Mutating a nanobody against a bacterial KTSC domain-containing protein

The target was a KTSC domain-containing protein from bacteria: MEKIRRWPIESSAVRTMGYDPESSTLEVEFSSGDVYRYYSVAPADVEALILADSKGTFINQVIKARYRFRQITG

The starting nanobody, numbered sequentially along its chain, was: EVQLVESGGGLVQPGGSLTLSCAASGFTLSLYAMAWYRQAPGKKRELVAGILTSGGTVYMDSVKGRFTISRDNAKNSVYLQMNSLRAEDTAVYYCAAIQLSNIGRMYWGQGTLVTVSS

The predicted pose of the binder on its target:
Amino acid sequence: MEKIRRWPIESSAVRTMGYDPESSTLEVEFSSGDVYRYYSVAPADVEALILADSKGTFINQVIKARYRFRQITG
Amino acid sequence: EVQLVESGGGLVQPGGSLTLSCAASGFTLSLYAMAWYRQAPGKKRELVAGILTSGGTVYMDSVKGRFTISRDNAKNSVYLQMNSLRAEDTAVYYCAAIQLSNIGRMYWGQGTLVTVSS
């Protein structure tokens, strides 16, 4: 069960985003079409991401700095 | 049934203060990140302030130092203390709850109008 439901997001950098609380996995589809998974992401960091002015900046500065990730490209 | 009800809006002069309240029913508010958004006529809805489940807070730049978000778990409520109000703060203010398993579908209240005018 590796599918994470994603939702459209109002952001220039992020097209869709989803989070699975059970696996603590965040999945982000960027406007480029690239899809990344970020692992063991704390719920508080997902909350902060959702509330961030720039979701792209938050991902690059906070999420990528704290968590392992992998490009899965769909 | 999940419900968010805002209150405390009204007419206030520039430099004045208001406290907005958001009471939750049908869920335990402390388990969710909560936020205040606002929408002025002809403008997009914008984040004003948020409070994370951890207790951390975020604010839009124009309200930092003037507005304070807080949570009262005993009353299942979140508050927005608004000080030094300005004309540009005039808007309908909405309370929202973030669903981590359903990021695109926040729970929203009906809104409370704040008017800052002499």

Every structure and every effect on binding described here was computed by a prediction model, and none was measured.

The first step, M106K in CDR3, left predicted binding about where it was. The binder's Met106 had only grazed target Ile50, and the lysine found no lasting partner, so there was apparently little to lose or gain. The starting sequence remained the working design.

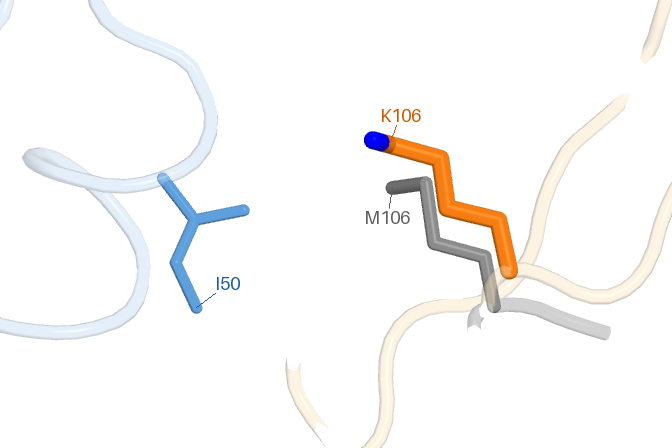
M106K is shown near target Ile50, with the old side chain in gray, the new one in orange and the target in blue. Here and below, any dashes link polar atoms that lie close in one sampled model; the text counts only contacts that most of the models share.

S101A/M106K came next and was computed to be favorable. In CDR3, Ser101 had rested against target Pro21, whereas Ala101 held no steady contact, and Lys106 now sat near the like-charged target Lys55. Neither change looked helpful locally, but contacts appeared elsewhere: binder Ala35 packed against target Leu51, framework Tyr37 hydrogen-bonded to that leucine's backbone, and framework Leu47 made a backbone hydrogen bond with target Asp53. Since M106K alone had been neutral, the gain probably came from S101A or from the pairing. Both mutations entered the working design.

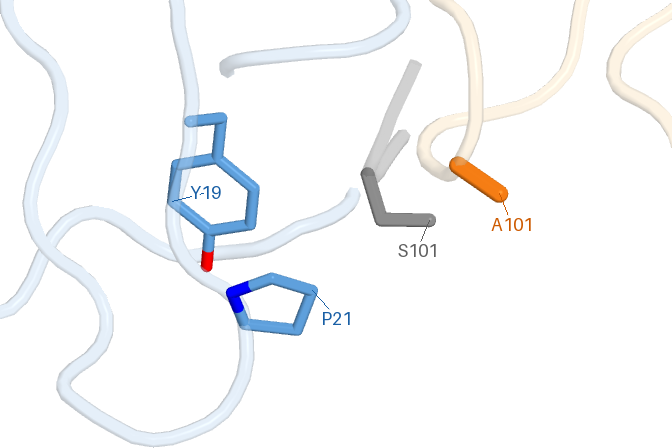
S101A is shown with target Tyr19 and Pro21.

I98V, also in CDR3, was predicted to boost binding. In the working design, Ile98 had lain against target Glu47 and Ile50, while the valine lay against Ile50 and Leu51. Valine keeps the branched shape with one carbon fewer, which may have let it settle more neatly on these nonpolar side chains of the target helix. It was carried forward.

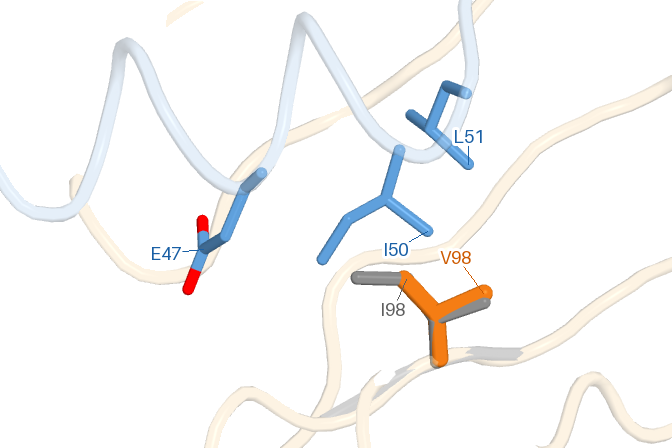
I98V is shown with target Glu47, Ile50 and Leu51.

With A35Y/G104N, the nanobody was far less likely to bind, by the model. Ala35 in CDR1 had packed against target Leu51, and Gly104 in CDR3 had just brushed target Trp7 and Pro8. The variant could not be placed reliably on the target, so its contacts were unknown. A tyrosine ring may not have fitted where a methyl group had, or the loop may have needed glycine's flexibility. The pair was dropped.

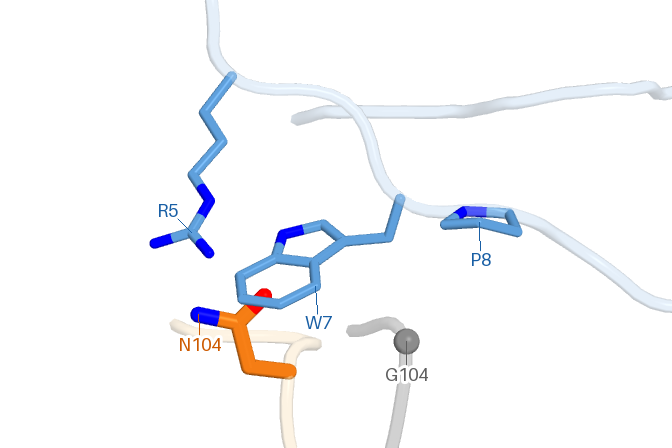
G104N is shown near target Arg5, Trp7 and Pro8, with the variant overlaid on the earlier design's pose.

The next step, A35Y/T53H, was far inferior by the score and was discarded. Thr53 in CDR2 had packed against target Glu47 and held it through both backbone and side-chain hydrogen bonding. No dependable complex emerged for the variant. Histidine probably could not reproduce the short reach of the threonine hydroxyl, but the tyrosine again replaced a small residue facing target Leu51, so either mutation could have been responsible.

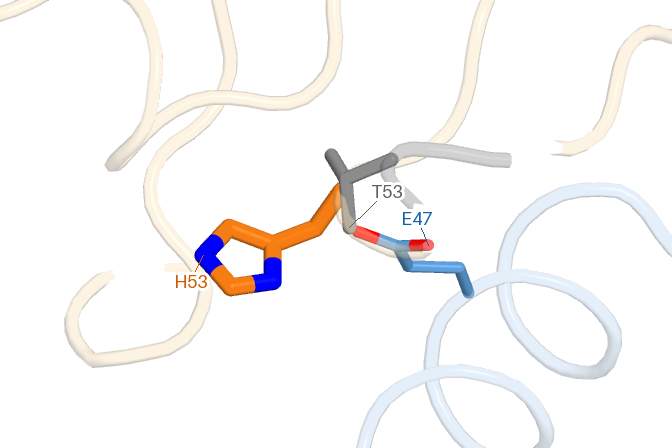
T53H is shown with target Glu47.

A33R/N102V was predicted to diminish binding sharply. Before the change, Ala33 in CDR1 had sat against target Glu47, and Asn102 in CDR3 against target Trp7. Afterward the model found no convincing arrangement of the two proteins. This step alone could not distinguish the added bulk in CDR1 from the loss of a polar side chain in CDR3, and neither mutation was kept.

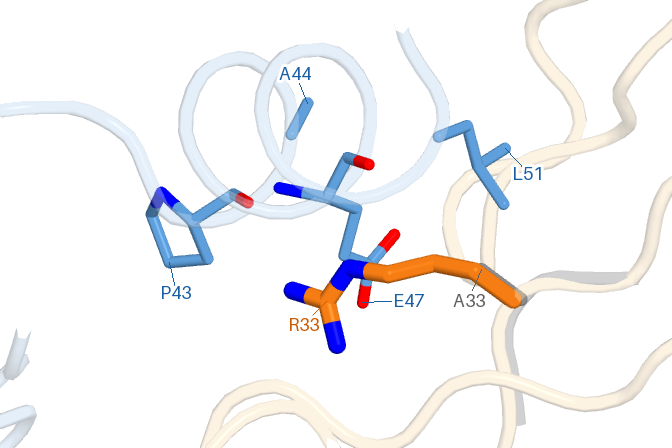
A33R is shown with target Pro43, Ala44, Glu47 and Leu51, with the variant superimposed on the earlier design's pose.

A33R on its own was computed to be strongly unfavorable, so the arginine was enough to cause a large loss. Once more, the binding geometry was uncertain. A positive charge facing target Glu47 might suggest a salt bridge, but binder Ala33 had already touched that glutamate despite its small size. There was probably no room for a long side chain, whatever its charge, and the alanine stayed.

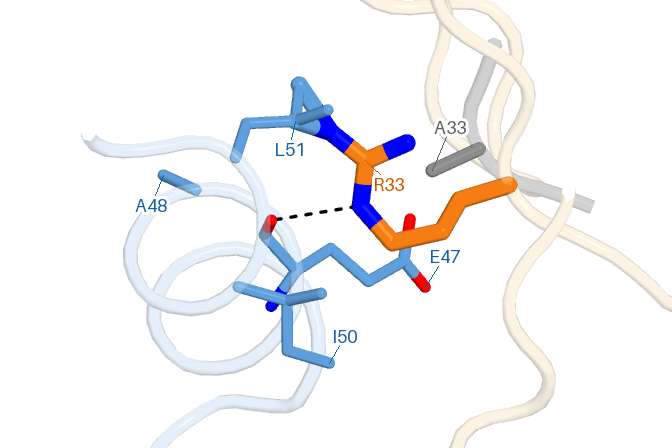
A33R is shown with target Glu47, Ala48, Ile50 and Leu51.

After L100S/N102M in CDR3, the design was about as likely to bind as before, by the model. Leu100 had covered target Tyr19, Pro43, Val46 and Glu47, of which the smaller serine reached only Tyr19 and Val46. Met102 did not keep the asparagine's contact with target Trp7. Elsewhere, binder Tyr37 gained packing with target Leu51, binder Leu52 reached target Ala48, and binder Ile103 traded target Trp7 for Tyr19. These gains may have offset the losses. The working design was unchanged.

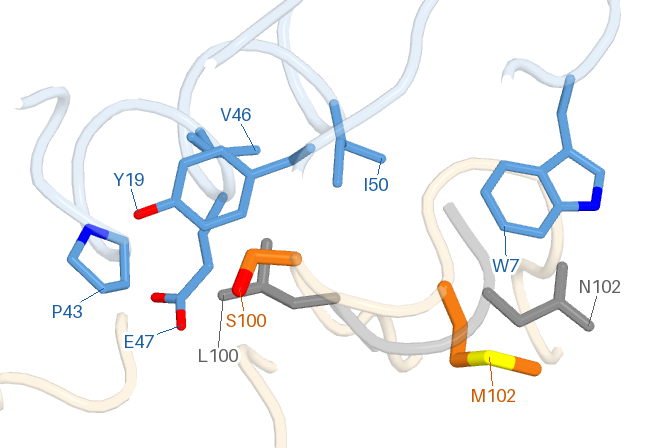
L100S/N102M is shown with target Trp7, Tyr19, Pro43, Val46, Glu47 and Ile50.

L100W/G104V came out much inferior by the score. The tryptophan kept the leucine's contacts with target Tyr19 and Val46 but exchanged Pro43 and Glu47 for Ile50. Val104 also met target Ile50, whereas the glycine had only skimmed Trp7 and Pro8. Although binder Asn102 gained a backbone hydrogen bond with target Trp7, binder Ile103 lost its packing against target Met17, Gly18 and Ile50. The larger side chains seemed to have crowded Ile103 out of its hydrophobic seat, and they were not retained.

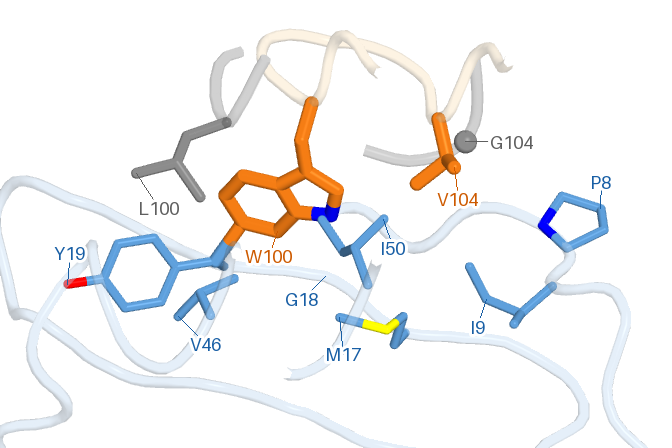
L100W/G104V is shown with target residues including Met17, Gly18, Tyr19, Val46 and Ile50.

The model predicted that V98Y would diminish binding. Tyr98 touched target Ile50 and Leu51 just as the valine had, so the contacts did not explain the drop. Together with the earlier preference for valine over isoleucine, it suggested that this spot accommodated extra bulk poorly. Val98 remained in the working design.

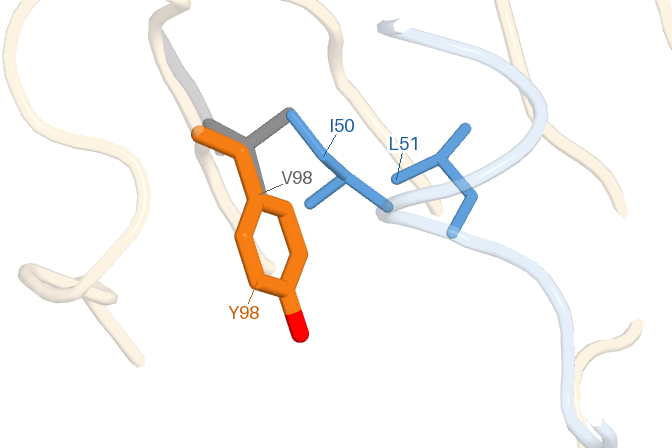
V98Y is shown with target Ile50 and Leu51.

L52Q, in CDR2, was computed to be highly unfavorable. Like the leucine, the glutamine lay against target Ala44 and Glu47, and it even added a hydrogen bond to the Ala44 backbone. However, binder Val98 lost contact with target Leu51. The new bond may not have repaid the cost of partly burying a polar amide and disturbing the packing along the helix. The leucine was kept.

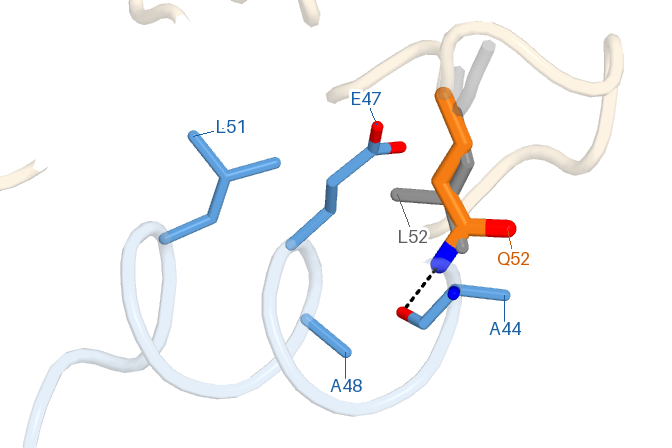
L52Q is shown with target Ala44, Glu47, Ala48 and Leu51.

A101E made no appreciable difference by the score. Alanine and glutamate at this CDR3 position both had only glancing contact with target Trp7. The side chain probably faced mostly into solvent, where a charge would cost little and earn little. The working design kept Ala101.

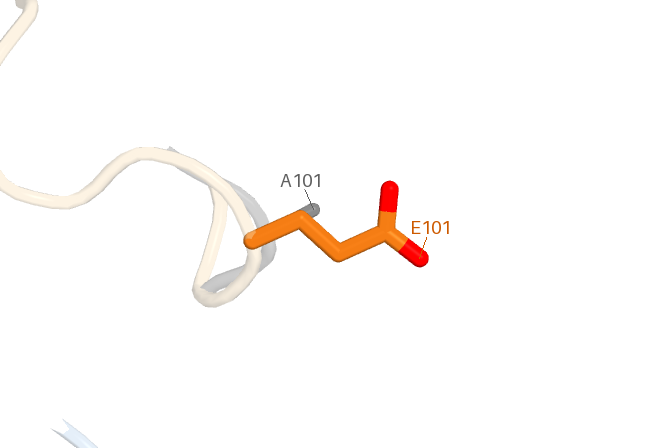
A101E is shown with no target residue near enough to be drawn.

The CDR1 pair A33K/A35M made binding much less likely, by the model. The alanines had nestled against target Glu47 and Leu51, respectively, and their longer replacements gave no trustworthy placement of the nanobody. The effects could not be separated, but the result fitted the idea that this face of the binder lay too close to the helix to take large side chains. Both alanines stayed.

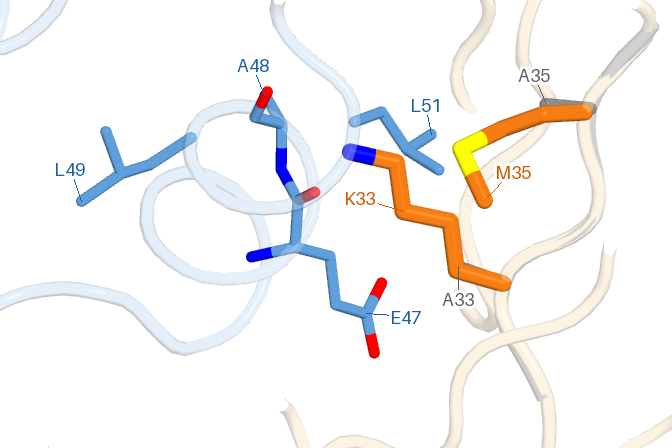
A33K/A35M is shown with target Glu47, Ala48, Leu49 and Leu51, with the variant laid over the earlier design's pose.

L52I was predicted to diminish binding greatly and was not adopted. The isoleucine still met target Ala44 and Glu47, yet binder Val98 again lost target Leu51, as it had with L52Q. Isoleucine matches leucine in size and is also nonpolar, but it branches closer to the backbone. Polarity therefore could not account for both results at position 52, and leucine's particular shape was the likelier requirement.

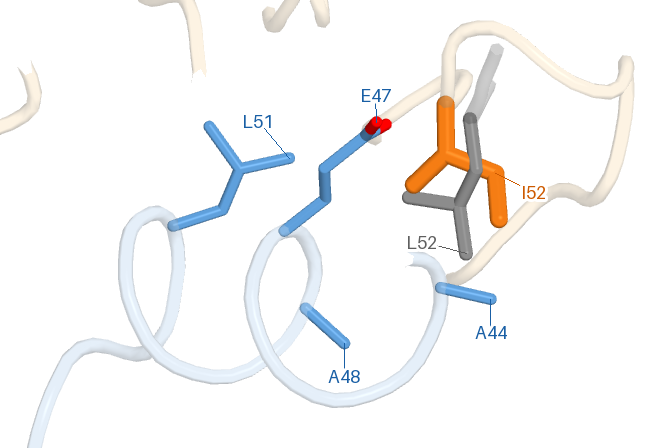
L52I is shown with target Ala44, Glu47, Ala48 and Leu51.

L29F/I103M was superior by the score and joined the working design. Neither leucine nor phenylalanine at CDR1 position 29 had a persistent contact with the target. In CDR3, Met103 preserved the isoleucine's packing against target Trp7, Met17, Gly18 and Ile50 and extended it to Tyr19. A longer, flexible nonpolar chain plausibly suited this surface between strand and helix. Neither mutation was tried alone, however, and Phe29 could have helped indirectly by shaping CDR1.

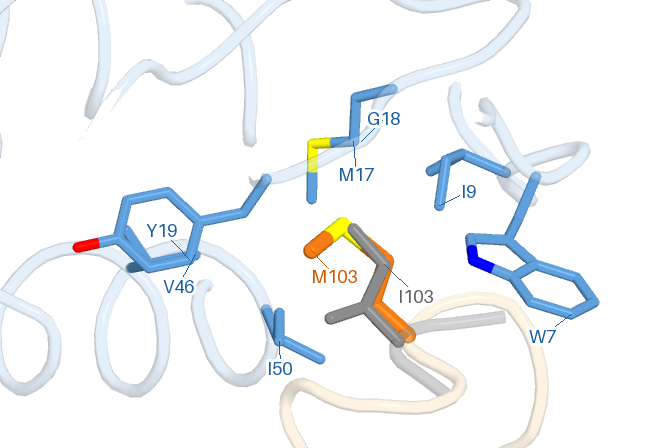
I103M is shown with target residues including Trp7, Met17, Gly18, Tyr19 and Ile50.

For T53N/S54W in CDR2, the computed effect was very unfavorable. Thr53 had been hydrogen-bonded to target Glu47, while Ser54 had scarcely reached target Ala44. The model could not settle on a bound position for the variant. Asparagine can donate hydrogen bonds, but with a different geometry from threonine, and tryptophan added considerable bulk next door. Either might have upset the hold on Glu47, and the pair was set aside.

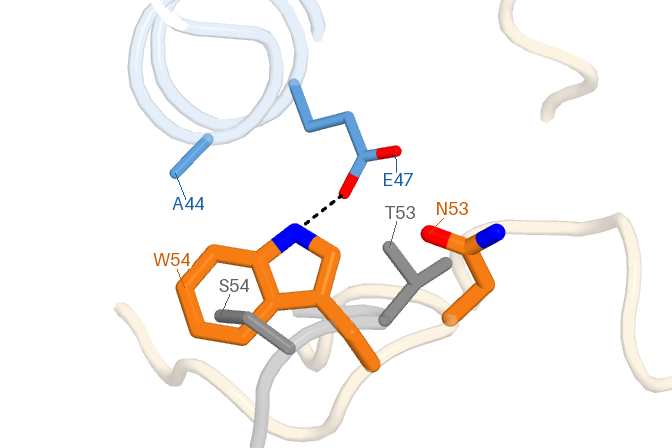
T53N/S54W is shown with target Ala44 and Glu47.

V98G/L100I was computed to be roughly neutral. Ile100 met the same target residues as the leucine had, namely Tyr19, Pro43, Val46 and Glu47. Gly98 gave up the valine's packing against target Ile50 and Leu51, keeping only a faint touch on Ile50. In possible compensation, binder Ala33 reached target Leu51 and binder Lys106 hydrogen-bonded to the backbone of target Ile50. The working design stood.

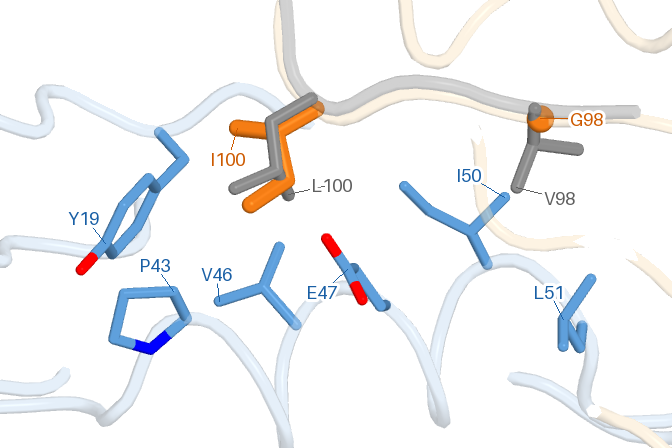
V98G/L100I is shown with target Tyr19, Pro43, Val46, Glu47, Ile50 and Leu51.

The best design overall thus carried L29F/I98V/S101A/I103M/M106K. By the model, it was far more likely to bind than the starting nanobody, and its interface was predicted with confidence.

Its sequence was: EVQLVESGGGLVQPGGSLTLSCAASGFTFSLYAMAWYRQAPGKKRELVAGILTSGGTVYMDSVKGRFTISRDNAKNSVYLQMNSLRAEDTAVYYCAAVQLANMGRKYWGQGTLVTVSS

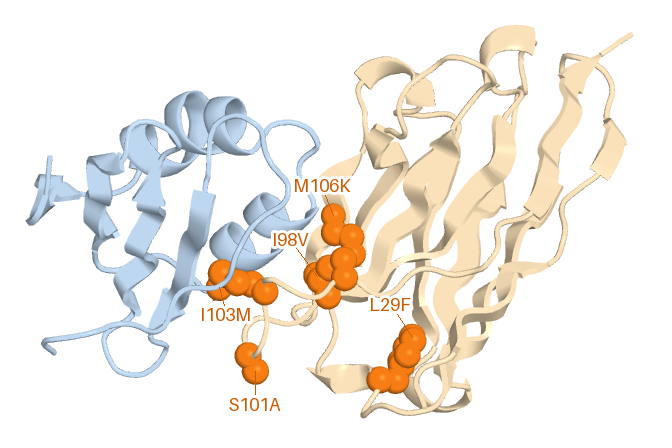
The whole final complex is shown with the target in pale blue, the binder in pale orange and the side chains that differ from the start as orange spheres.

Taken together, the predictions favored a binder that fitted closely against the target helix around Glu47, Ile50 and Leu51. On the binder, that meant alanines at positions 33 and 35, leucine at 52, threonine at 53 to hydrogen-bond with target Glu47, and a compact residue such as valine at 98. Framework Tyr37 and Leu47 added hydrogen bonds at target Leu51 and Asp53. In CDR3, the favored design spread a flexible, nonpolar Met103 over target Trp7, Met17, Gly18, Tyr19 and Ile50, with binder Leu100 covering the neighboring patch around target Val46.

Binder positions 101 and 106 were forgiving, and 100 and 102 accepted some replacements within paired mutations. The predictions argued against arginine at 33, even opposite an acidic residue, against tyrosine at 98, and against exchanging Leu52 for glutamine or even isoleucine. With less certainty, because those mutations came only in pairs, they also disfavored enlarging binder Ala35, Ser54 or Gly104, putting tryptophan at 100, or replacing Thr53.